The target is a surface-adhesin E family protein from Caulobacteraceae.

Target sequence: MVRLKARAWGSVGLIGGVLLAGSAAAENYRLVSGSSSALMITDVDGIRRTGDIAGFNTVMFSRRIEHFNGRASWATRTANEINCRTNQRREVRSSYLSEGGGVISSDAGSGAWQTISQGSTGWAIRDLACDRTLTPNNIEFGSSFNQAEQMARRVLGH

Starting nanobody, numbered sequentially along the chain: QVQLQESGGGLVQAGGSLRLSCAASGRTDSLFGMGWFRQAPGKEREFVATILLGLGTTYYTDSVKGRFTISRDNAKNTVYLQMNSLKPDDTAVYYCAAEKEFIPGNWGEDAFDYWGQGTQVTVSS

Here is the predicted structure of the unmutated complex.
Amino acid sequence: MVRLKARAWGSVGLIGGVLLAGSAAAENYRLVSGSSSALMITDVDGIRRTGDIAGFNTVMFSRRIEHFNGRASWATRTANEINCRTNQRREVRSSYLSEGGGVISSDAGSGAWQTISQGSTGWAIRDLACDRTLTPNNIEFGSSFNQAEQMARRVLGH
Amino acid sequence: QVQLQESGGGLVQAGGSLRLSCAASGRTDSLFGMGWFRQAPGKEREFVATILLGLGTTYYTDSVKGRFTISRDNAKNTVYLQMNSLKPDDTAVYYCAAEKEFIPGNWGEDAFDYWGQGTQVTVSS
């Protein structure tokens, strides 16, 4: 199926300092787990599959605030891969984010493949990434990082 | 650590309405969601509805959609189940349940950490 949003509005961005009136391709954040201390979301429209490997980012907002180089961070974005044939997941890179989603620092993930247990957060993510199965149970969590961050603040008390 | 107390059950004629309440006490700041299960005579306990306390998002089993509404009053640590257009098949013991962690699609009994004692709802024809 052709992704007409990207053709019509998806590559619209700031060109030559002019903000274009068209819509950029909206992100589609969905909740993949939550507790009173942390929320994990993913942009389901950003999931990419090459052969058996699905690549995608998760964002975790946490109640605890960390500081890096004097900058506060309450969110981590992790680049993940899932092997959809073997049902294993690995973290490729993690980034600590400032308010508004700017990257403060990044570290390579362990890169180690770990088996995904059924019934876990990892299995819910596997269903999204590998089967592209989206249900109403995958709560809509905003069409931008700012919207997602505002929702997370309401839950986690920031 | 968390105690749940249901109220509002009773006998009602078919087509009638009842409102159940579930008050949580104790370490309620650890809760992410609260909801309702029910168990009819001779049947397994089944999921009815849940609400995520910070987000306000609600979920319902298919047989109650459009008839039941779950809501919350976070200041009172209480959730409500408004049950309208009641049918004899809604007759059951209704249990309040609460969870510390939400994973989409996992609404089995084992996903819920705390349970109330149950309140009887009887719908007469």
């Amino acid at each position: 199926m052709v992704r007409l949003k990207a053709r019509a509005w998806g590559s619209v961005g700031l060109i030559g300092g002019v903000l274009l009136a068209g819509s950029a391709a909206a992100e589609n954040y969905r909740l993949v787990s939550g507790s009173s201390s942390a929320l994990m979301i993913t942009d389901v429209d950003g999931i990419r599959r090459t052969g058996d490997i699905a690549g995608f980012n998760t964002v975790m907002f946490s109640r605890r605030i960390e500081h890096f180089n004097g900058r506060a961070s309450w969110a981590t974005r992790t680049a993940n891969e899932i092997n959809c044939r073997t049902n294993q997941r690995r973290e490729v890179r993690s980034s600590y984010l400032s308010e508004g989603g700017g990257v403060i620092s990044s570290d390579a993930g362990s890169g180690a493949w770990q088996t995904i247990s059924q019934g876990s957060t990892g299995w819910a993510i596997r269903d999204l990434a590998c089967d592209r199965t989206l249900t109403p149970n995958n709560i809509e969590f905003g069409s931008s990082f700012n919207q997602a961050e505002q929702m997370a603040r309401r839950v986690l008390g920031h | 650590q968390v105690q749940l107390q249901e109220s509002g059950g009773g006998l009602v004629q078919a087509g009638g309405s009842l409102r159940l309440s579930c008050a949580a006490s104790g370490r309620t700041d650890s809760l992410f969601g609260m909801g309702w299960f029910r168990q009819a005579p001779g049947k397994e306990r089944e999921f009815v509805a849940t609400i995520l306390l910070g987000l306000g998002t609600t979920y319902y089993t298919d047989s109650v959609k459009g008839r039941f509404t779950i809501s919350r009053d976070n200041a009172k640590n209480t959730v409500y189940l408004q049950m309208n257009s009641l049918k004899p098949d809604d007759t059951a013991v209704y249990y309040c349940a609460a969870e510390k962690e939400f994973i989409p699609g996992n609404w089995g009994e084992d996903a819920f950490d705390y349970w109330g004692q149950g309140t009887q709802v009887t719908v007469s024809s």

All structures and binding effects described here are predicted by computation, not measured in a laboratory.

The first design makes the replacements D29G+L55F in the starting nanobody, our initial reference. In CDR1, Asp29 grazes target Ser36; in CDR2, Leu55 rests on target Phe141 and Val155. Binding is predicted to stay about the same, so the reference stands. Phe55 adds target Ile139 and Met151, but binder Tyr59 loses Ile139, which may offset the gain.

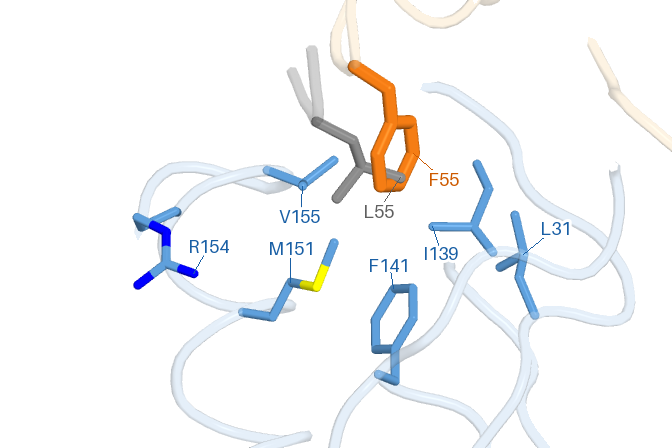
L55F near target Ile139, Phe141, Met151 and Val155, with the old side chain gray, the new one orange and target residues blue. Throughout, dashed lines are the polar contacts of just the one model drawn; the discussion ignores those that don't recur across predictions.

L55R+P104V pairs a replacement of Leu55 with one of CDR3's Pro104, which lies against target Val32, Asn137 and Asn138. The modelled interaction gets much weaker. No reliable pose emerges. Arginine's charge probably suits the hydrophobic patch poorly, though either replacement could contribute.

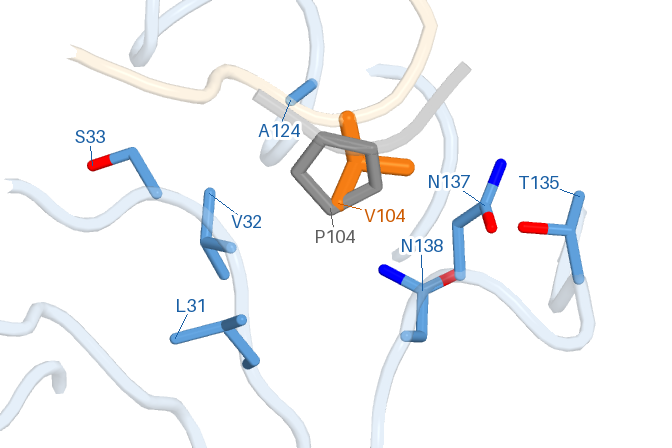
P104V near target Val32, Asn137 and Asn138.

L55Q+G105S changes Leu55 again, along with CDR3's Gly105, which brushes target Asn137. This is expected to hurt binding badly. The binder cannot be placed with confidence, perhaps because even an uncharged polar group is costly against target Phe141 and Val155.

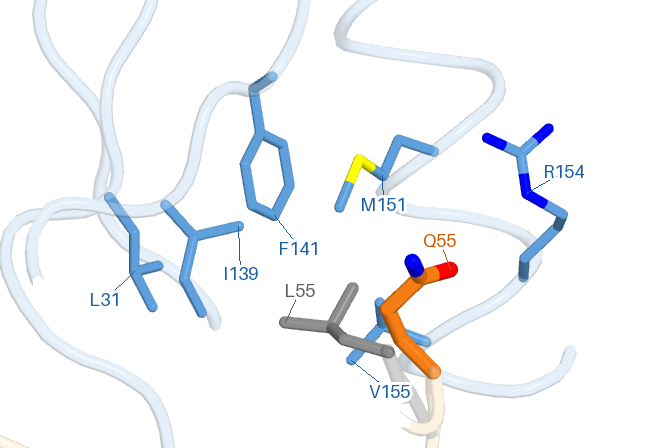
L55Q near target Phe141 and Val155.

K100E+F102W alters CDR3. Lys100 skims target Gly34, Ser35 and Ser36, while Phe102 sits on target Leu31 and forms a backbone-to-backbone hydrogen bond with target Gly34. The pair is predicted to strengthen binding greatly and becomes the reference. Trp102 keeps both interactions and adds target Ser33 and Ile139, although binder Pro104 loses Asn138. The larger ring plausibly covers more hydrophobic surface, but Glu100, still peripheral, may also contribute.

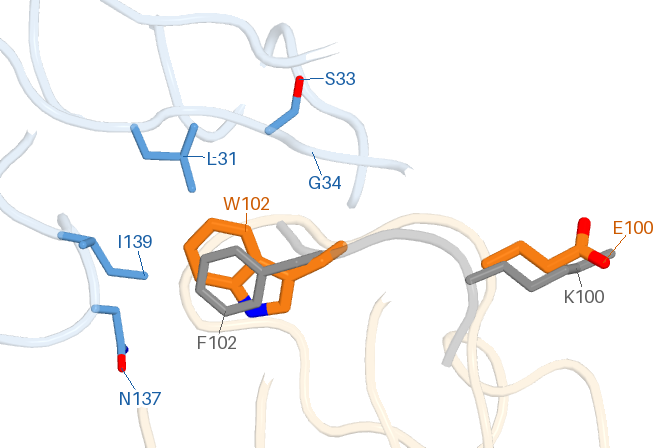
F102W and K100E near target Leu31, Ser33, Gly34 and Ile139.

In this reference, Leu55 contacts target Val155, and Pro104 contacts target Val32 and Asn137. Changing both with L55Y+P104A is predicted to impair binding. Yet Tyr55 adds target Leu31 and Phe141, Ala104 gains a backbone hydrogen bond with target Val32 while leaving Asn137, and neighboring CDR3 residues make new contacts. Burying tyrosine's hydroxyl or shrinking residue 104 may cost more than these gains return.

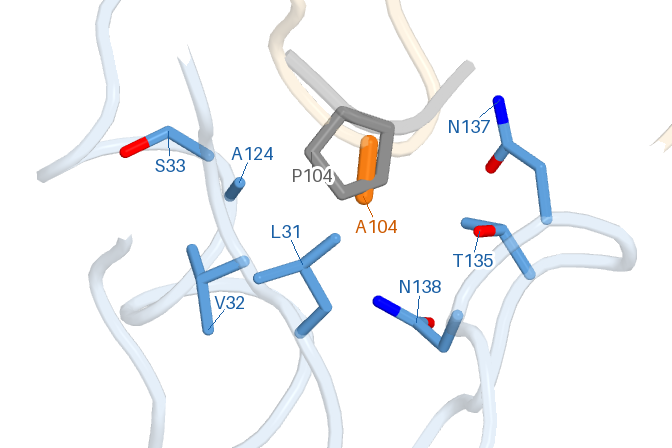
P104A near target Val32 and Asn137.

E101L+W107V replaces two CDR3 residues: Glu101, at the fringe of target Gly34 and Ser35, and Trp107, which leans on target Asn137. The modelled interaction gets stronger, making this the reference. Leu101 only skims target Ser33 to Ser35, and Val107 has no lasting contact. The contacts do not explain the gain, though removing a charge beside the target strand might help.

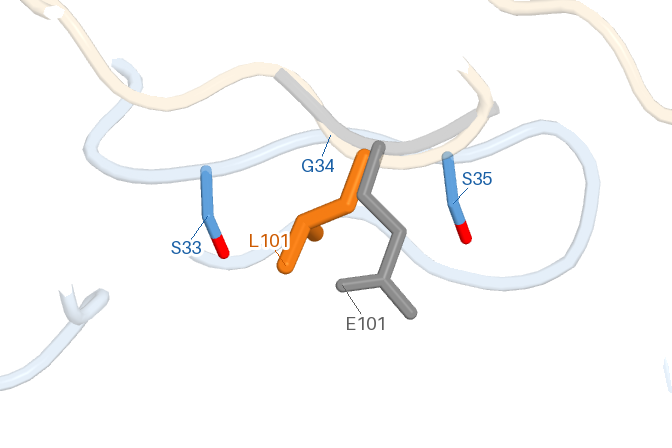
E101L near target Ser33, Gly34 and Ser35.

L31T+L55D changes the binder's Leu31, in faint contact with target Ser36, and Leu55, on target Val155. Binding is predicted to weaken sharply, and no dependable pose remains. A carboxylate would give up water without finding a partner on this hydrophobic patch, so Asp55 is the likelier cause.

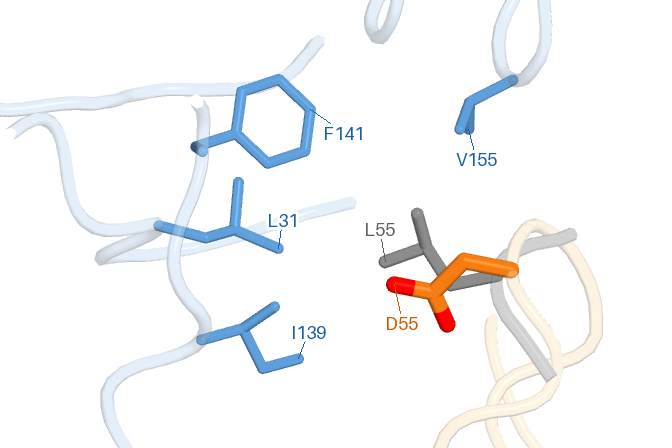
L55D overlaid on the reference's pose, near target Phe141 and Val155.

Next comes D29Q+W102S. Asp29 now hydrogen-bonds through its backbone to target Ser36, while Trp102 covers target Leu31 and Ile139 and bonds to the Gly34 backbone. The replacements are expected to hurt binding. The binder adopts another pose, in which Gln29 hydrogen-bonds to target Ser35, Ser36 and Ser37 and Ser102 has no stable contact. Losing the ring may have released the original arrangement.

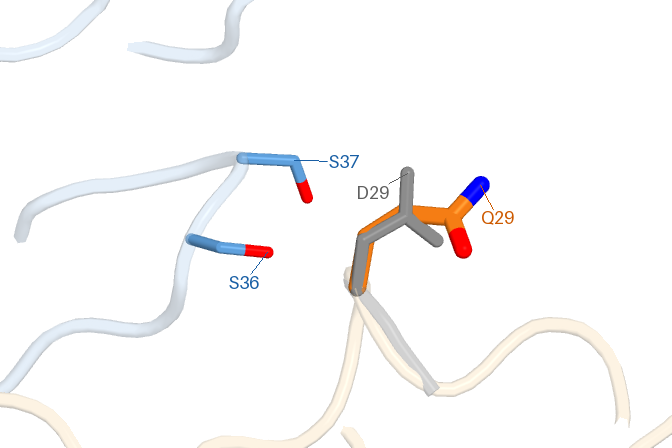
D29Q near target Ser36 and Ser37, with the old binder overlaid on the new pose.

L55D+I103E replaces Leu55, on target Val155, and CDR3's Ile103, on target Ser120 and Thr121. This design is predicted to impair binding severely. It has no trustworthy pose. Both positions exchange nonpolar packing for a negative charge, and their effects cannot be separated.

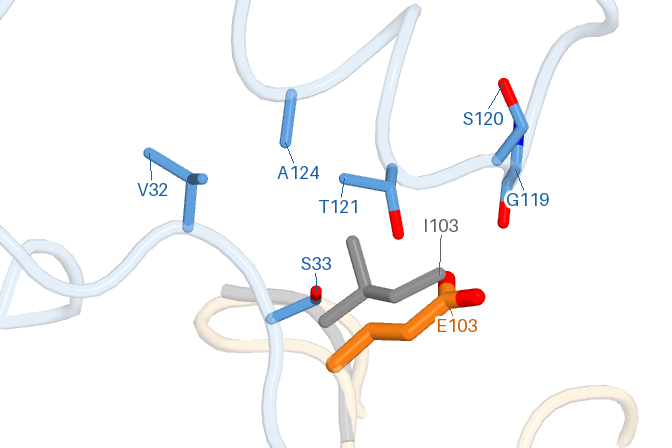
I103E overlaid on the reference's pose, near target Ser120 and Thr121.

L52I+L55Q stays within CDR2, where Leu52 grazes target Ile139 and Leu55 meets target Val155. The modelled interaction becomes far weaker, again without a convincing pose. Gln55 has now accompanied large losses with different partners, which points to its polarity more than to the conservative Ile52.

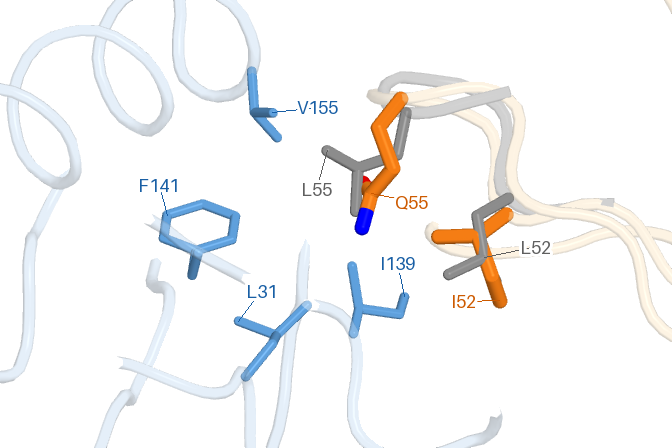
L55Q and L52I overlaid on the reference's pose, near target Ile139, Phe141 and Val155.

E100K+W102T+I103T rewrites part of CDR3. Glu100 skims target Gly34 to Ser36, Trp102 engages target Leu31, Gly34 and Ile139, and Ile103 lies on target Ser120 and Thr121. Predicted binding is essentially unchanged, and the reference stays. The pose differs, however: both threonines merely brush target Met60, and Lys100 has no consistent contact. The tie therefore says little about what the original pose tolerates.

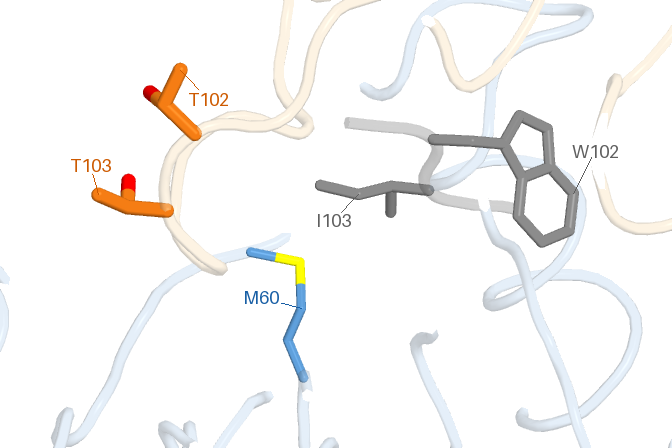
I103T and W102T near target Met60, with the old binder overlaid on the new pose.

Y59E+G105R replaces CDR2's Tyr59, which lies across target Asn137 and Ile139, and Gly105, at the edge of target Asn137. The pair is predicted to weaken binding greatly. Both new residues hydrogen-bond to Asn137, and Arg105 reaches target Ala124. These contacts apparently cannot repay the lost aromatic packing or the cost of bringing charges into the interface.

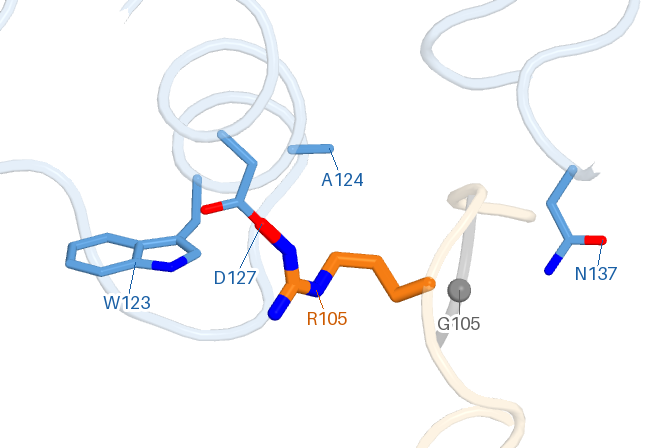
G105R near target Ala124 and Asn137.

In CDR1, Ser30 brushes target Ser36, while Phe32 nestles against target Gly34, Ser35, Leu39 and Val155. S30D+F32V is expected to hurt binding considerably. No reliable pose is found. Valine is probably too short to span the ring's contacts, though Asp30 may share the blame.

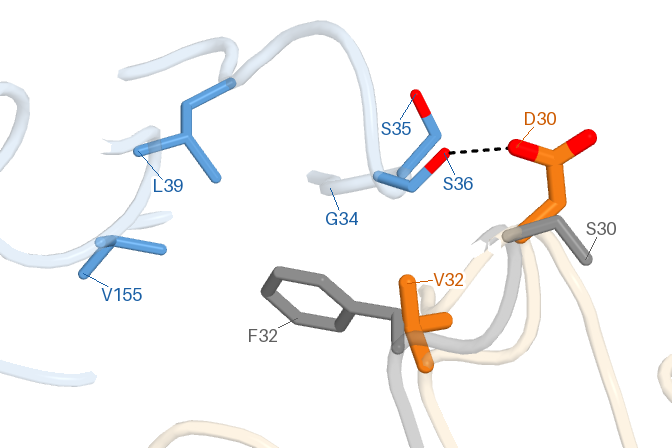
F32V and S30D near target Gly34, Ser35, Ser36, Leu39 and Val155.

D29E+L52P changes Asp29, whose backbone bonds to target Ser36, and Leu52, which just reaches target Ile139. The modelled interaction weakens drastically, leaving the pose uncertain. Proline restricts the backbone and lacks an amide hydrogen, so it may distort CDR2, but Glu29 cannot be cleared.

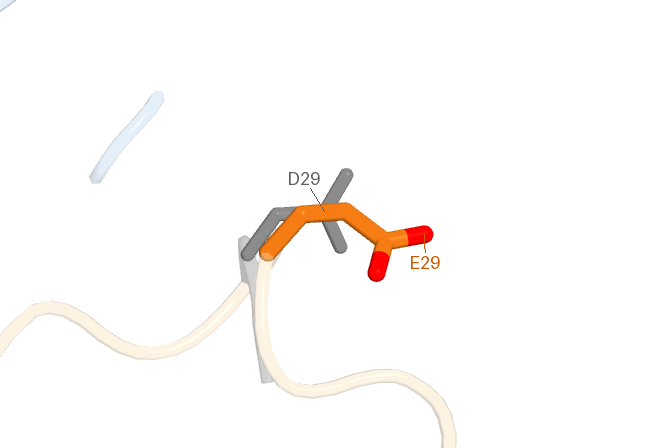
D29E overlaid on the reference's pose, with no target residue close enough to draw.

S30R+L31F enlarges the binder's Ser30 and Leu31, both in slight contact with target Ser36. It is predicted to make little difference to binding and is not kept. The new residues also only graze Ser36, suggesting that extra bulk here finds nothing to grip.

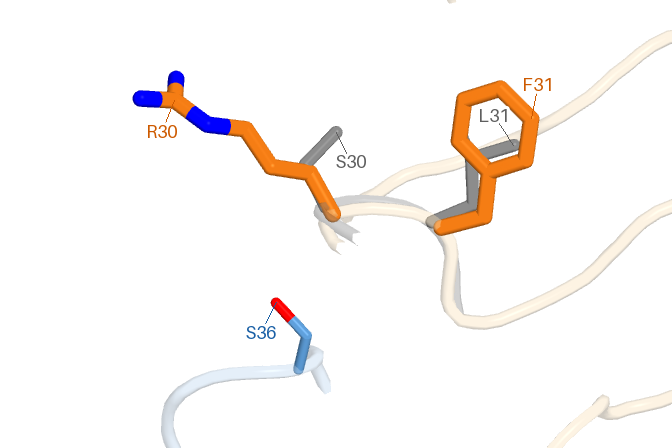
S30R and L31F near target Ser36.

D29F+L101Q replaces Asp29, backbone-bonded to target Ser36, and Leu101, which skims target Ser33 to Ser35. Binding is predicted to be strongly impaired. Phe29 keeps the hydrogen bond, Gln101 also brushes target Thr121, and binder Trp102 gains target Asn137, so the contacts offer no clear explanation. A preference for a nonpolar residue at 101 would fit the earlier E101L design.

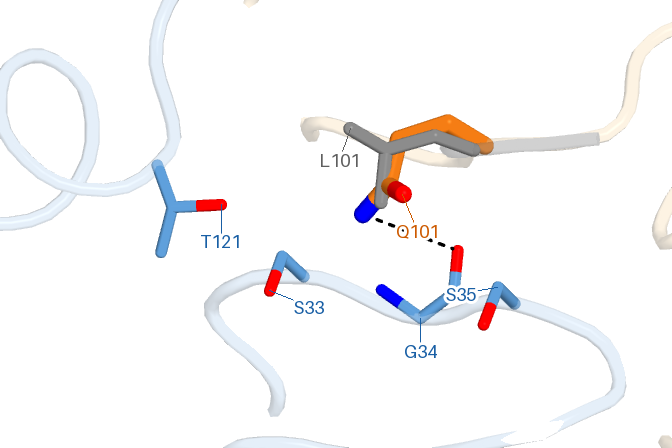
L101Q near target Ser33, Gly34, Ser35 and Thr121.

G54A+P104V+G108A changes CDR2's Gly54, which grazes target Val155, Pro104, on target Val32 and Asn137, and CDR3's Gly108, which has no regular contact. This is predicted to improve binding, and the design becomes the reference. Ala54 packs against Val155, while Ala108 stays clear of the target. Val104 adds target Asn138 and, having the amide hydrogen that proline lacks, forms a backbone hydrogen bond with Val32. Binder Tyr59 gains target Pro136 and Gly105 bonds to Asn137, although Asp29 loses its bond to Ser36. Closer packing and backbone pairing probably help together, which suggests that Arg55 drove the loss in L55R+P104V.

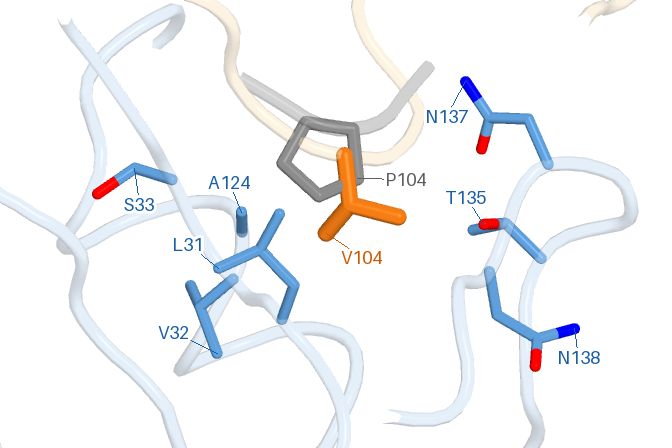
P104V near target Val32, Asn137 and Asn138.

The best design overall carries G54A+K100E+E101L+F102W+P104V+W107V+G108A. It has a confidently modelled interface and is predicted to bind far more strongly than the starting nanobody.

Final sequence: QVQLQESGGGLVQAGGSLRLSCAASGRTDSLFGMGWFRQAPGKEREFVATILLALGTTYYTDSVKGRFTISRDNAKNTVYLQMNSLKPDDTAVYYCAAEELWIVGNVAEDAFDYWGQGTQVTVSS

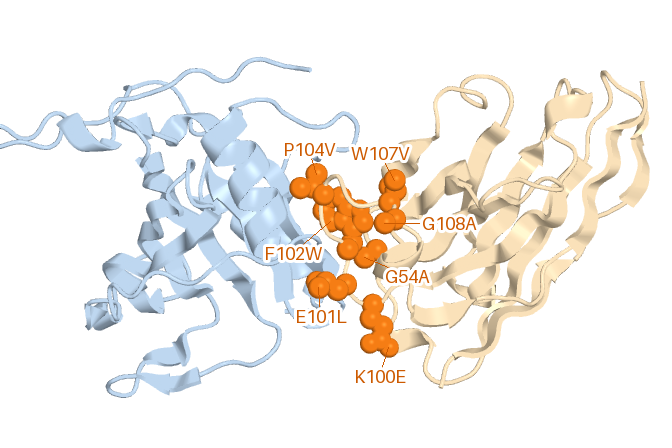
The final complex, with the target pale blue, the binder pale orange and the side chains that differ from the start as orange spheres.

Against this target, the predictions favor hydrophobic packing supported by backbone hydrogen bonds. In CDR3, they favor a large aromatic at 102, covering target Leu31 to Ser33 and Ile139 while bonding to the Gly34 backbone. Beside it, nonpolar Ile103 meets target Ser120 and Thr121, Val104 packs and pairs with target Val32, and the backbone of Gly105 bonds to target Asn137. Leucine appears preferable to a polar residue at 101.

Around target Val155, the favored binder residues are aromatic Phe32, small Ala54 and hydrophobic Leu55, with phenylalanine apparently tolerated at 55. Binder Thr57 rests on target Ile139, and the ring of Tyr59 covers target Pro136 and Asn137.

The clearest thing to avoid is a charged or strongly polar side chain at binder position 55. Shrinking Phe32, putting proline at 52 and adding charge at 59, 103 or 105 also accompany large predicted losses, although each came with another replacement. Extra bulk at 30 and 31 brings no predicted benefit, and added contacts alone do not guarantee a stronger modelled interaction.